Side-chain replacements in a minibinder against a bacterial dUTPase

An exposed strand edge poses a double chemical problem. Its backbone needs hydrogen-bond partners held at the proper distance and angle, while the nonpolar side chains beside it need a complementary surface to shield them from water. A binder has to satisfy both in a single pose. The site examined here was such an edge, with its neighboring loops, on a bacterial deoxyuridine 5'-triphosphate nucleotidohydrolase (dUTPase), and the binder was a 78-residue miniprotein. All structures and binding outcomes described here were computed by a structure prediction model, and none was measured.

Target sequence: MSEMRVKIHAMRGAQLPDKASEGAAGYDVRALLPPDTEIVLEPGDRFAVPTGLYFSIPKGYFITVRPRSGLAIRDGVTLVNSPGTIDSDYRGELKVLVINLGQKAVTIRSQDRIAQLLLERETPFQWEETPLENLDPTQRGAGGFGSTGLA

Starting binder sequence: MKRIKIRETERELKDGTIYKRIDAKVGPDDDNYVKLVVEYWKKKDGTVDVAINILEQKGYVAEKDLIMVIDFFLSILN

Co-folded model of the target and the binder:
Amino acid sequence: MSEMRVKIHAMRGAQLPDKASEGAAGYDVRALLPPDTEIVLEPGDRFAVPTGLYFSIPKGYFITVRPRSGLAIRDGVTLVNSPGTIDSDYRGELKVLVINLGQKAVTIRSQDRIAQLLLERETPFQWEETPLENLDPTQRGAGGFGSTGLA
Amino acid sequence: MKRIKIRETERELKDGTIYKRIDAKVGPDDDNYVKLVVEYWKKKDGTVDVAINILEQKGYVAEKDLIMVIDFFLSILN
Repeated sequence: MSEMRVKIHAMRGAQLPDKASEGAAGYDVRALLPPDTEIVLEPGDRFAVPTGLYFSIPKGYFITVRPRSGLAIRDGVTLVNSPGTIDSDYRGELKVLVINLGQKAVTIRSQDRIAQLLLERETPFQWEETPLENLDPTQRGAGGFGSTGLA
Repeated sequence: MKRIKIRETERELKDGTIYKRIDAKVGPDDDNYVKLVVEYWKKKDGTVDVAINILEQKGYVAEKDLIMVIDFFLSILN
């Protein structure tokens, strides 16, 4: 199988994203902070955590930046812009916009896994503006939240 | 170990300027810290203005630590 290649630059002290397991869809990304430094986020506070990573993503693809489920459950930590999007023309440093939605202060240390990255393919499409009465009908219709399957 | 209690905010001003702000408390403990604010304005023409204000100090914080933290904040805001 031919794998897609994404060029990446890691500053001194940064680590390349790695998979948590062979079957994992995402690559864990780590914080890069100055020596002997830790960041403390009080409940409700946010911070764009630097990673020291830069990407050259092929056209037709993008990377999503997603919270790690363990951090979300245990500490109430998520990303303000989840999922974040790294477009194929972005060449700046990846910064992960972390927010503490938990009840206690959260400490982030250099090399902590703070998010996960997934490479995704764009699906090109065009909008076809259509009057409401001309939308294709479905059994769900305007229903939501499992309205068609309960009994 | 330098502990930085930090909060970052961002908003767009009416003239399209992107405003960013870091509020931070830097220091080893509650008896030795500096509270500071770094503000950053990026205008549509690419001009950047920065303001750095020390709002409160208790005890002492090493000069090298303050310099490193301010440099860190400036690098993040760019």

In the starting model, the binder's first strand paired with the target backbone at D36, E38, V40 and R46. Binder R3 and K5 formed salt bridges with target E38 and E42, respectively. The binder's helix laid M68, F72 and I76 across a nonpolar patch formed by target L33, P34, F47 and P50. Each variant was made from the current lead, initially this design, and compared with it.

The N78R variant was predicted to bind about as tightly as the current lead. The asparagine at the binder's C terminus had only grazed target K95, while the arginine made a backbone hydrogen bond to it. A bond at an exposed chain end competes with water and may be worth little. The replacement was not kept.

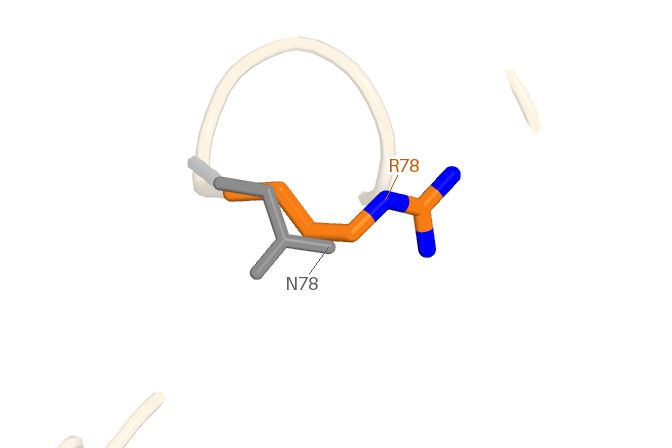
N78R, with the old side chain gray and the new one orange; target residues, blue in close-ups, are too distant to be drawn here. Only one of the repeated predictions is pictured each time, with dashes for its possible hydrogen bonds; a bond that most other predictions lack is treated as absent in the text.

M68Y probably meant a large loss in affinity, according to the model. The methionine on the binder's helix had rested against target P34, and with tyrosine there the binder could not be placed reliably. A rigid aromatic ring may have been unable to follow the target loop as a flexible methionine could. M68 stayed.

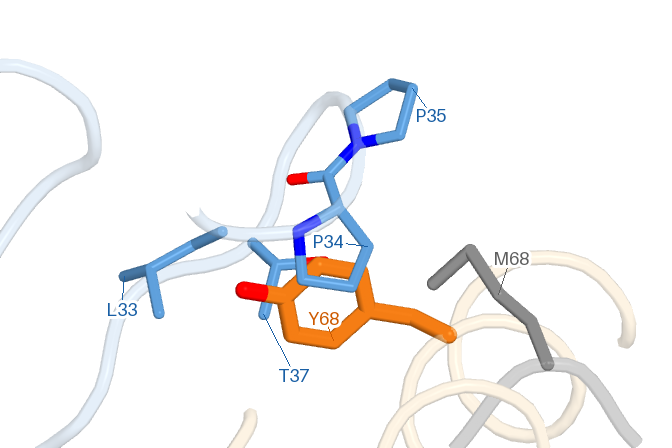
M68Y laid onto the earlier design's pose, with target L33, P34, P35 and T37.

Where R7K was made, predicted affinity was preserved. Arginine and lysine at this first-strand position both lay against target D45. Each offers a long, flexible chain ending in a positive charge, which suits an acidic neighbor, so the guanidinium group itself seemed dispensable. The current lead kept R7.

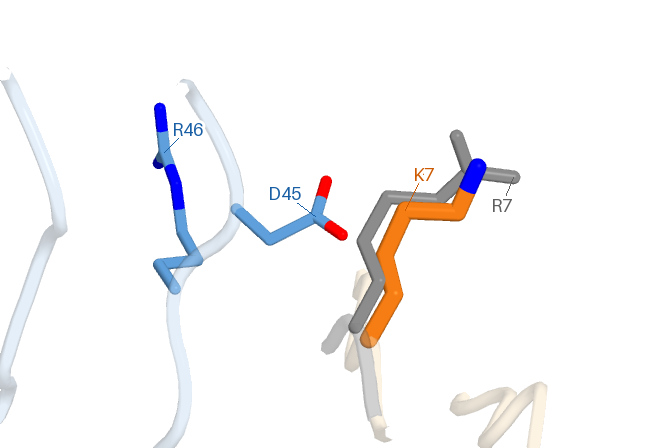
R7K beside target D45 and R46.

In the K2R variant, the modelled association was far weaker than in the current lead. The lysine, at the start of the binder's first strand, had hydrogen-bonded to the backbone of target P35 and paired through its own backbone with target D36 and E38. Arginine left no dependable pose. Because the charge was unchanged, the broader tip or its different bonding geometry was the likelier cause. The variant was set aside.

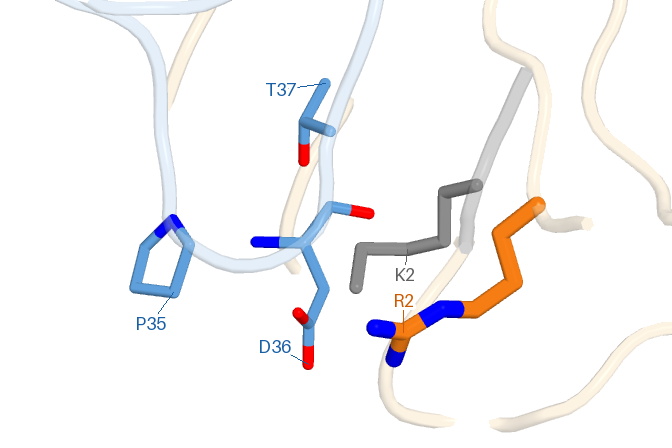
K2R laid onto the earlier design's pose, with target P35, D36 and T37.

The I76V mutant was expected to bind more avidly than the current lead. Near the end of the binder's helix, valine touched target F47 and P50 and made a backbone hydrogen bond to target K95, just as isoleucine had. The contacts therefore did not explain the gain, although losing a methylene group may have let the helix settle more comfortably. I76V was carried forward.

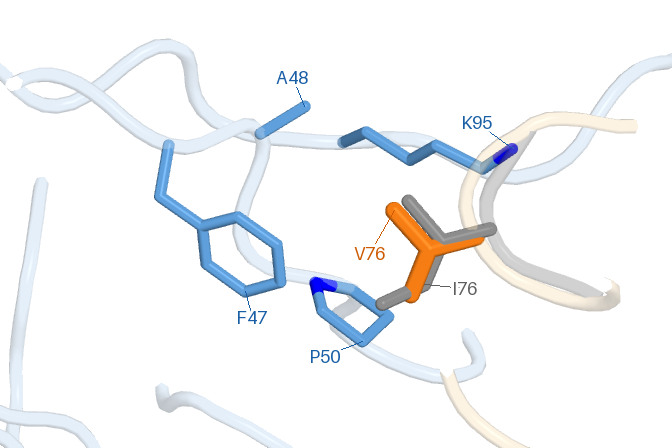
I76V among target F47, A48, P50 and K95.

With E8Q set against the current lead, the predicted advantage went to the variant. Like glutamate, glutamine at this first-strand position paired with the backbone of target R46, leaned on target F47 and hydrogen-bonded to the backbone of target A48. Elsewhere, binder I4 lost contact with target I39, and binder K5 with target V40. A neutral amide may have been easier than a carboxylate to shelter beside an aromatic ring, and it can donate hydrogen bonds as well as accept them. E8Q joined I76V in the current lead.

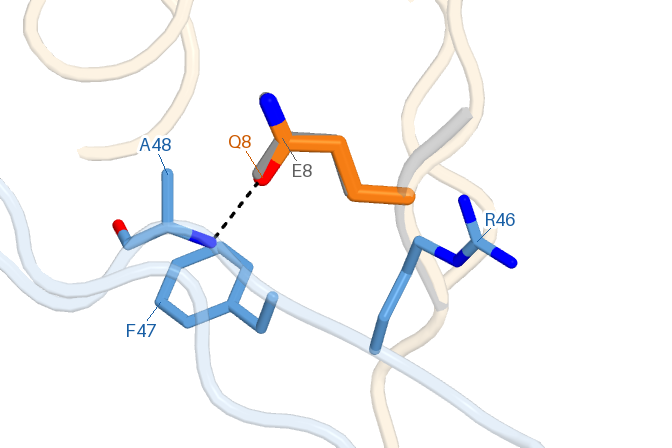
E8Q with target R46, F47 and A48.

The I6H variant was predicted to bind far less tightly than the current lead. Isoleucine in the binder's first strand had sat against target I39 and F47 while its backbone paired with target V40. Histidine gave no trustworthy arrangement of the complex. Its polar ring was plausibly a poor match for these greasy neighbors in both shape and chemistry, and it was not adopted.

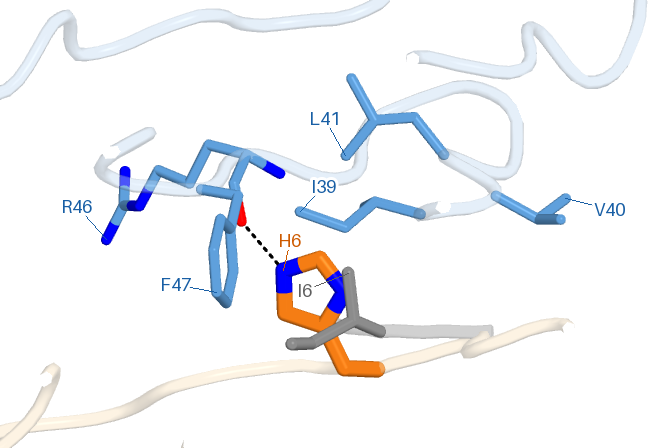
I6H with target I39, V40, L41, R46 and F47.

For R7W, the computed reading was a probable steep drop in affinity. The binder's arginine had lain along target D45, but the tryptophan variant could not be positioned with any certainty. Since lysine had been tolerated, this position seemed to prefer a flexible cation to a bulky aromatic group, though charge and shape were not tested separately. R7 remained.

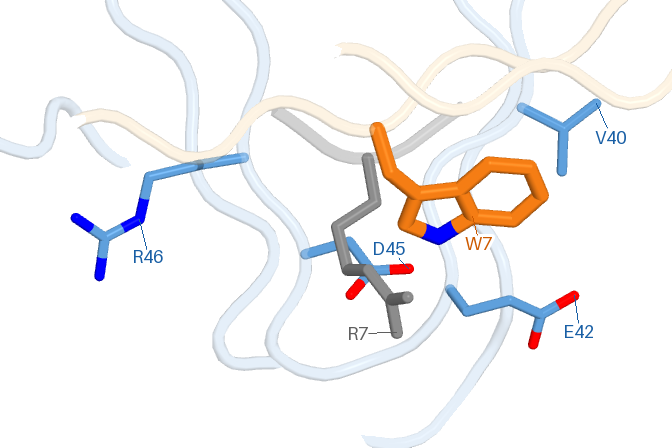
R7W laid onto the earlier design's pose, with target V40, E42, D45 and R46.

Where I6V was made, predicted affinity climbed. Valine kept the contacts with target I39 and F47 and the backbone pairing with target V40. In addition, binder I22 on the second strand and F73 on the helix now reached target F47, and binder R3 met target V40. The smaller side chain, still nonpolar and beta-branched, may have allowed the surrounding surfaces to close together. I6V was carried forward.

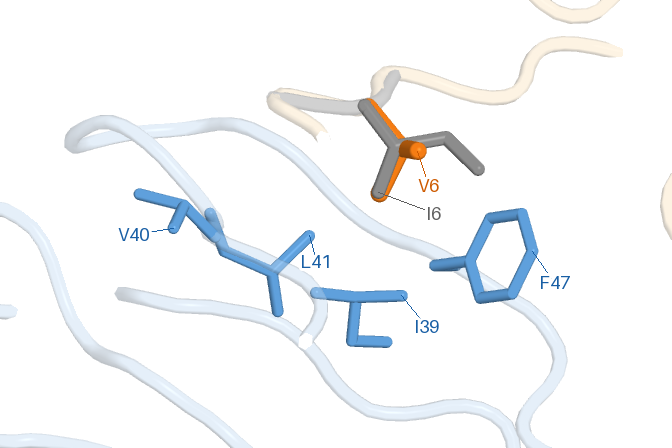
I6V with target I39, V40, L41 and F47.

In the I4K variant, computed binding was much weaker than in the current lead. The binder's isoleucine had touched target T37 and paired through its backbone with target E38 and V40. With lysine, the model found no convincing placement. Putting a charge in the middle of the paired segment, while removing a residue that favors strands, may have disrupted the pairing. The replacement was dropped.

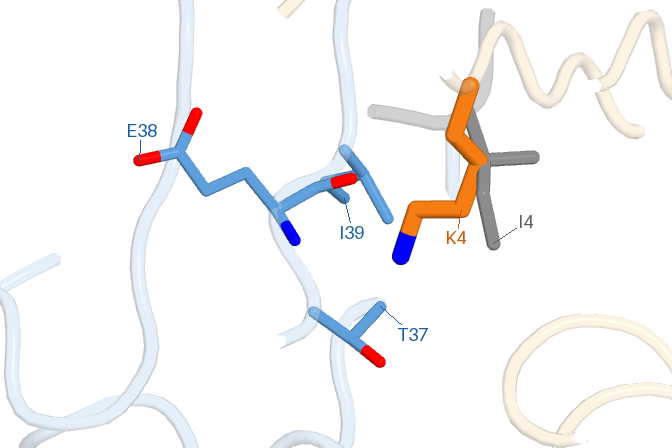
I4K laid onto the earlier design's pose, with target T37, E38 and I39.

The V6L mutant was expected to bind far less avidly than the current lead. Leucine retained valine's contacts with target I39, V40 and F47, and binder I4 regained target I39. However, binder I22 came away from target F47, and binder R3 lost both its contact with target V40 and a hydrogen bond to target T107. Taken with the isoleucine and histidine results, this suggested a tight nonpolar space best filled by a small, beta-branched residue. V6 stayed.

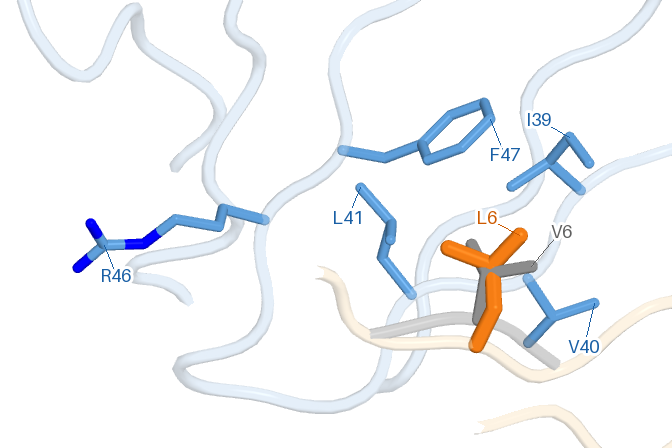
V6L with target I39, V40, L41, R46 and F47.

S75T with N78R, set against the current lead, gave a predicted tie. Threonine on the binder's helix kept serine's backbone hydrogen bond to target K95, and the terminal residue only brushed that lysine before and after. A bond involving backbone could well be indifferent to an added methyl group. Neither replacement was kept.

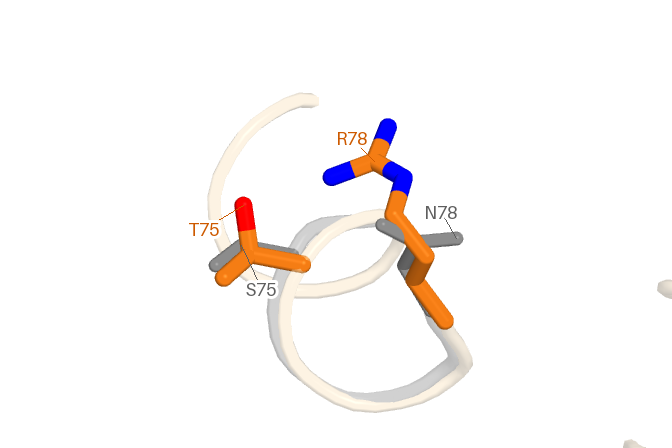
S75T and N78R, with no target residue near enough to be drawn.

N78R alone, now in the background of V6, Q8 and V76, was predicted to bind about as tightly as the current lead. Like asparagine, the arginine made only glancing contact with target K95. Binder R3 no longer rested against target E38, at no evident cost. The binder's C terminus again appeared peripheral, and N78 remained.

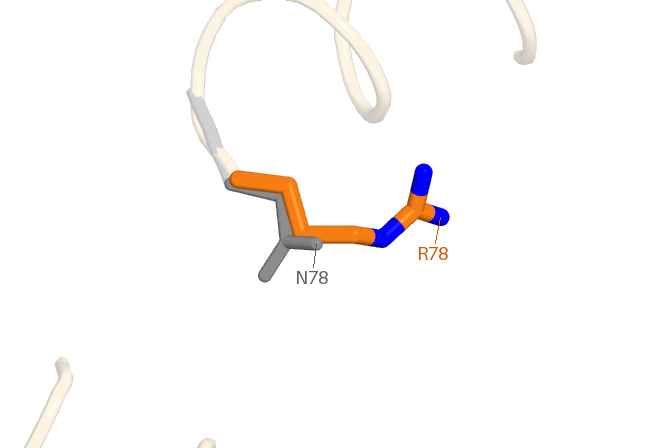
N78R, with no target residue within drawing distance.

The model's verdict on F72Y was a probable large loss in affinity. Both rings, projecting from the binder's helix, contacted target L33, P34, F47 and P50, but in the variant binder R3 lost its contact with target V40 and its hydrogen bond to target T107. Tyrosine differs only by a hydroxyl, which may have been costly to remove from water or may have crowded this nonpolar patch. F72 was retained.

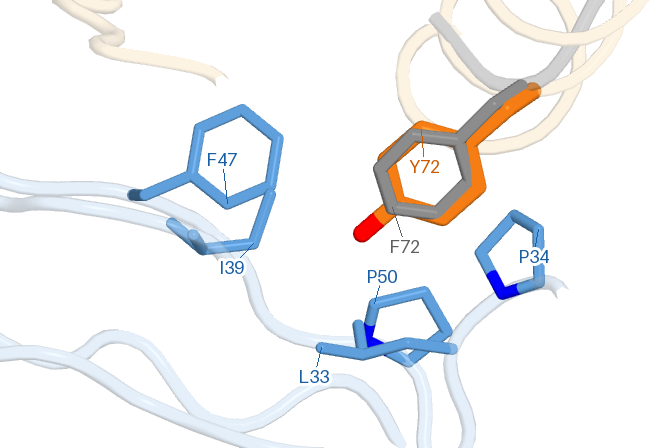
F72Y among target L33, P34, I39, F47 and P50.

Where M68L was made, modelled affinity held steady. Leucine rested on target P34 as methionine had. Binder K2 gained hydrogen bonds to the backbone of target P35 and D36, while binder R3 and V76 lost their close packing with target E38 and A48, respectively. These shifts may have offset one another, and the position appeared to accept an aliphatic side chain more readily than tyrosine. The current lead was unchanged.

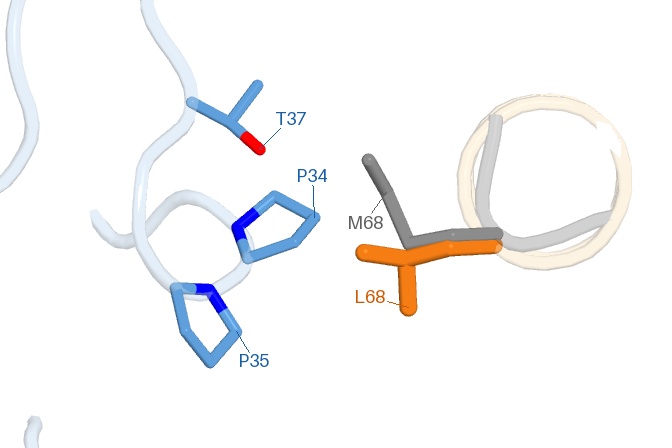
M68L with target P34, P35 and T37.

In the variant combining V6L and Q8W, predicted binding was far weaker than in the current lead. Leucine kept valine's target partners. Tryptophan spread over target R46, F47 and A48 but gave up glutamine's hydrogen bonds to the backbone of R46 and A48. A new salt bridge from binder R7 to target D45 and a hydrogen bond from binder K2 to the backbone of target P35 did not compensate. V6L alone had already fared badly, so tryptophan's share could not be judged. Both were discarded.

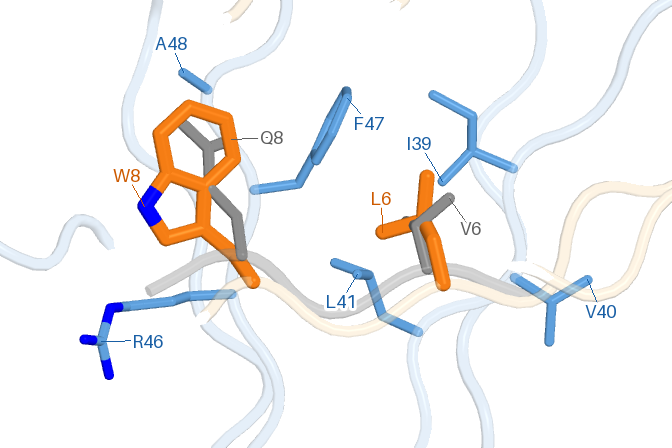
V6L and Q8W with target I39, V40, L41, R46, F47 and A48.

The mutant carrying I4L and Q8E was expected to bind much less avidly than the current lead. Binder I4 had paired with target E38 and V40, and binder Q8 had engaged target R46, F47 and A48, but the variant had no reliable pose to compare. Restoring glutamate reversed an earlier gain and may have contributed, although this variant could not separate the two replacements. It was set aside.

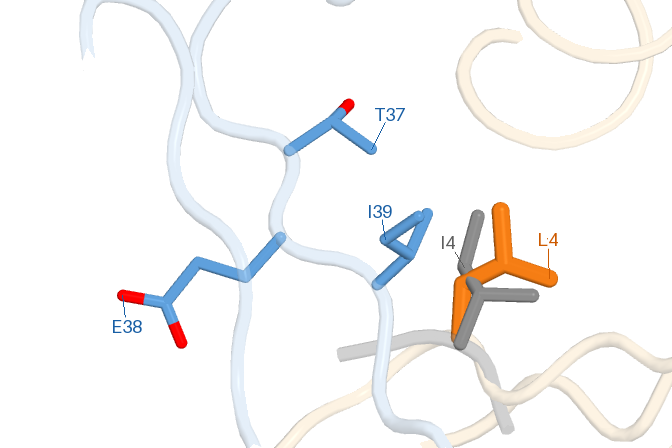
I4L in the variant laid onto the earlier design's pose, with target T37, E38 and I39.

When K2I with I4L was set against the current lead, the predicted advantage lay with the variant. Binder I2 kept the backbone pairing with target D36 and E38, and binder L4 kept that with target E38 and V40 while losing contact with target T37. Binder R3 lost its hydrogen bond to target T107, and binder V6 its contact with target I39. These changes did not explain the gain. Isoleucine's preference for strands may have helped, but neither replacement was tested alone. Both were carried forward.

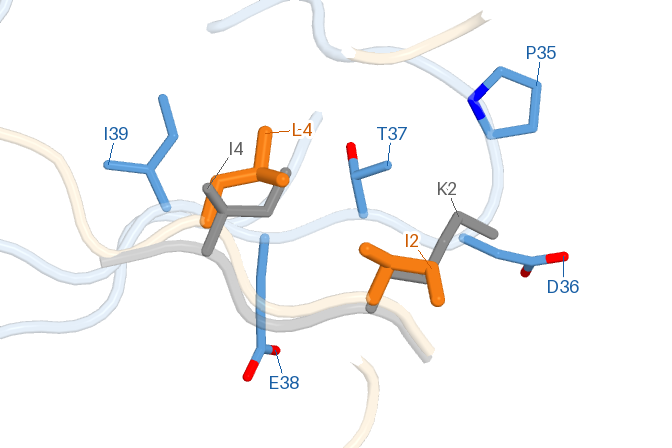
I4L and K2I with target P35, D36, T37, E38 and I39.

That variant was the best design overall. It differed from the start by K2I, I4L, I6V, E8Q and I76V, was predicted to bind far better, and had a confidently modelled interface.

Final binder sequence: MIRLKVRQTERELKDGTIYKRIDAKVGPDDDNYVKLVVEYWKKKDGTVDVAINILEQKGYVAEKDLIMVIDFFLSVLN

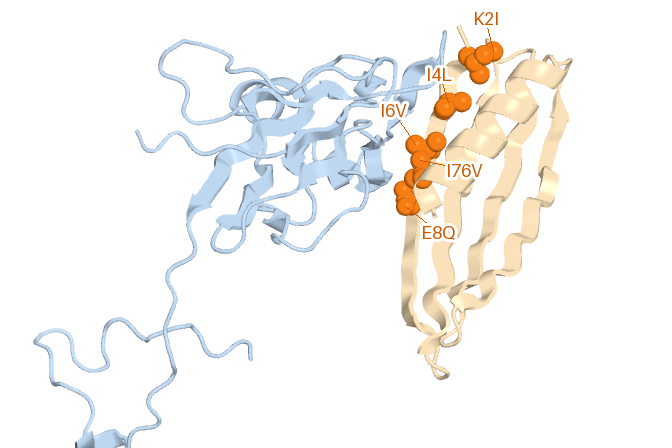
The whole final complex, with the target pale blue, the binder pale orange and the side chains that differ from the start shown as orange spheres.

The predictions favored a binder whose positions 2, 4, 6 and 8 paired with the target backbone at D36, E38, V40 and R46. Along that strand they preferred a small, beta-branched valine at 6 and a neutral glutamine at 8. Isoleucine at 2 and leucine at 4 were supported only as a pair, since L4 fared poorly alongside K2 and E8. Flexible cations at binder positions 3, 5 and 7 faced target E38, E42 and D45, though only position 7 was varied. On the helix, the predictions favored phenylalanine at 72, valine at 76 and methionine or leucine at 68 to cover target L33, P34, F47 and P50, with binder I22 and F73 also closing around F47. The replacements tried at binder positions 75 and 78 made little difference.

The choices to avoid, by the same predictions, were arginine at binder position 2, lysine at 4, histidine or leucine at 6, tryptophan at 7, and tyrosine at 68 or 72. On the whole, the modelled site favored intact backbone pairing and compact nonpolar side chains around target F47 over added bulk.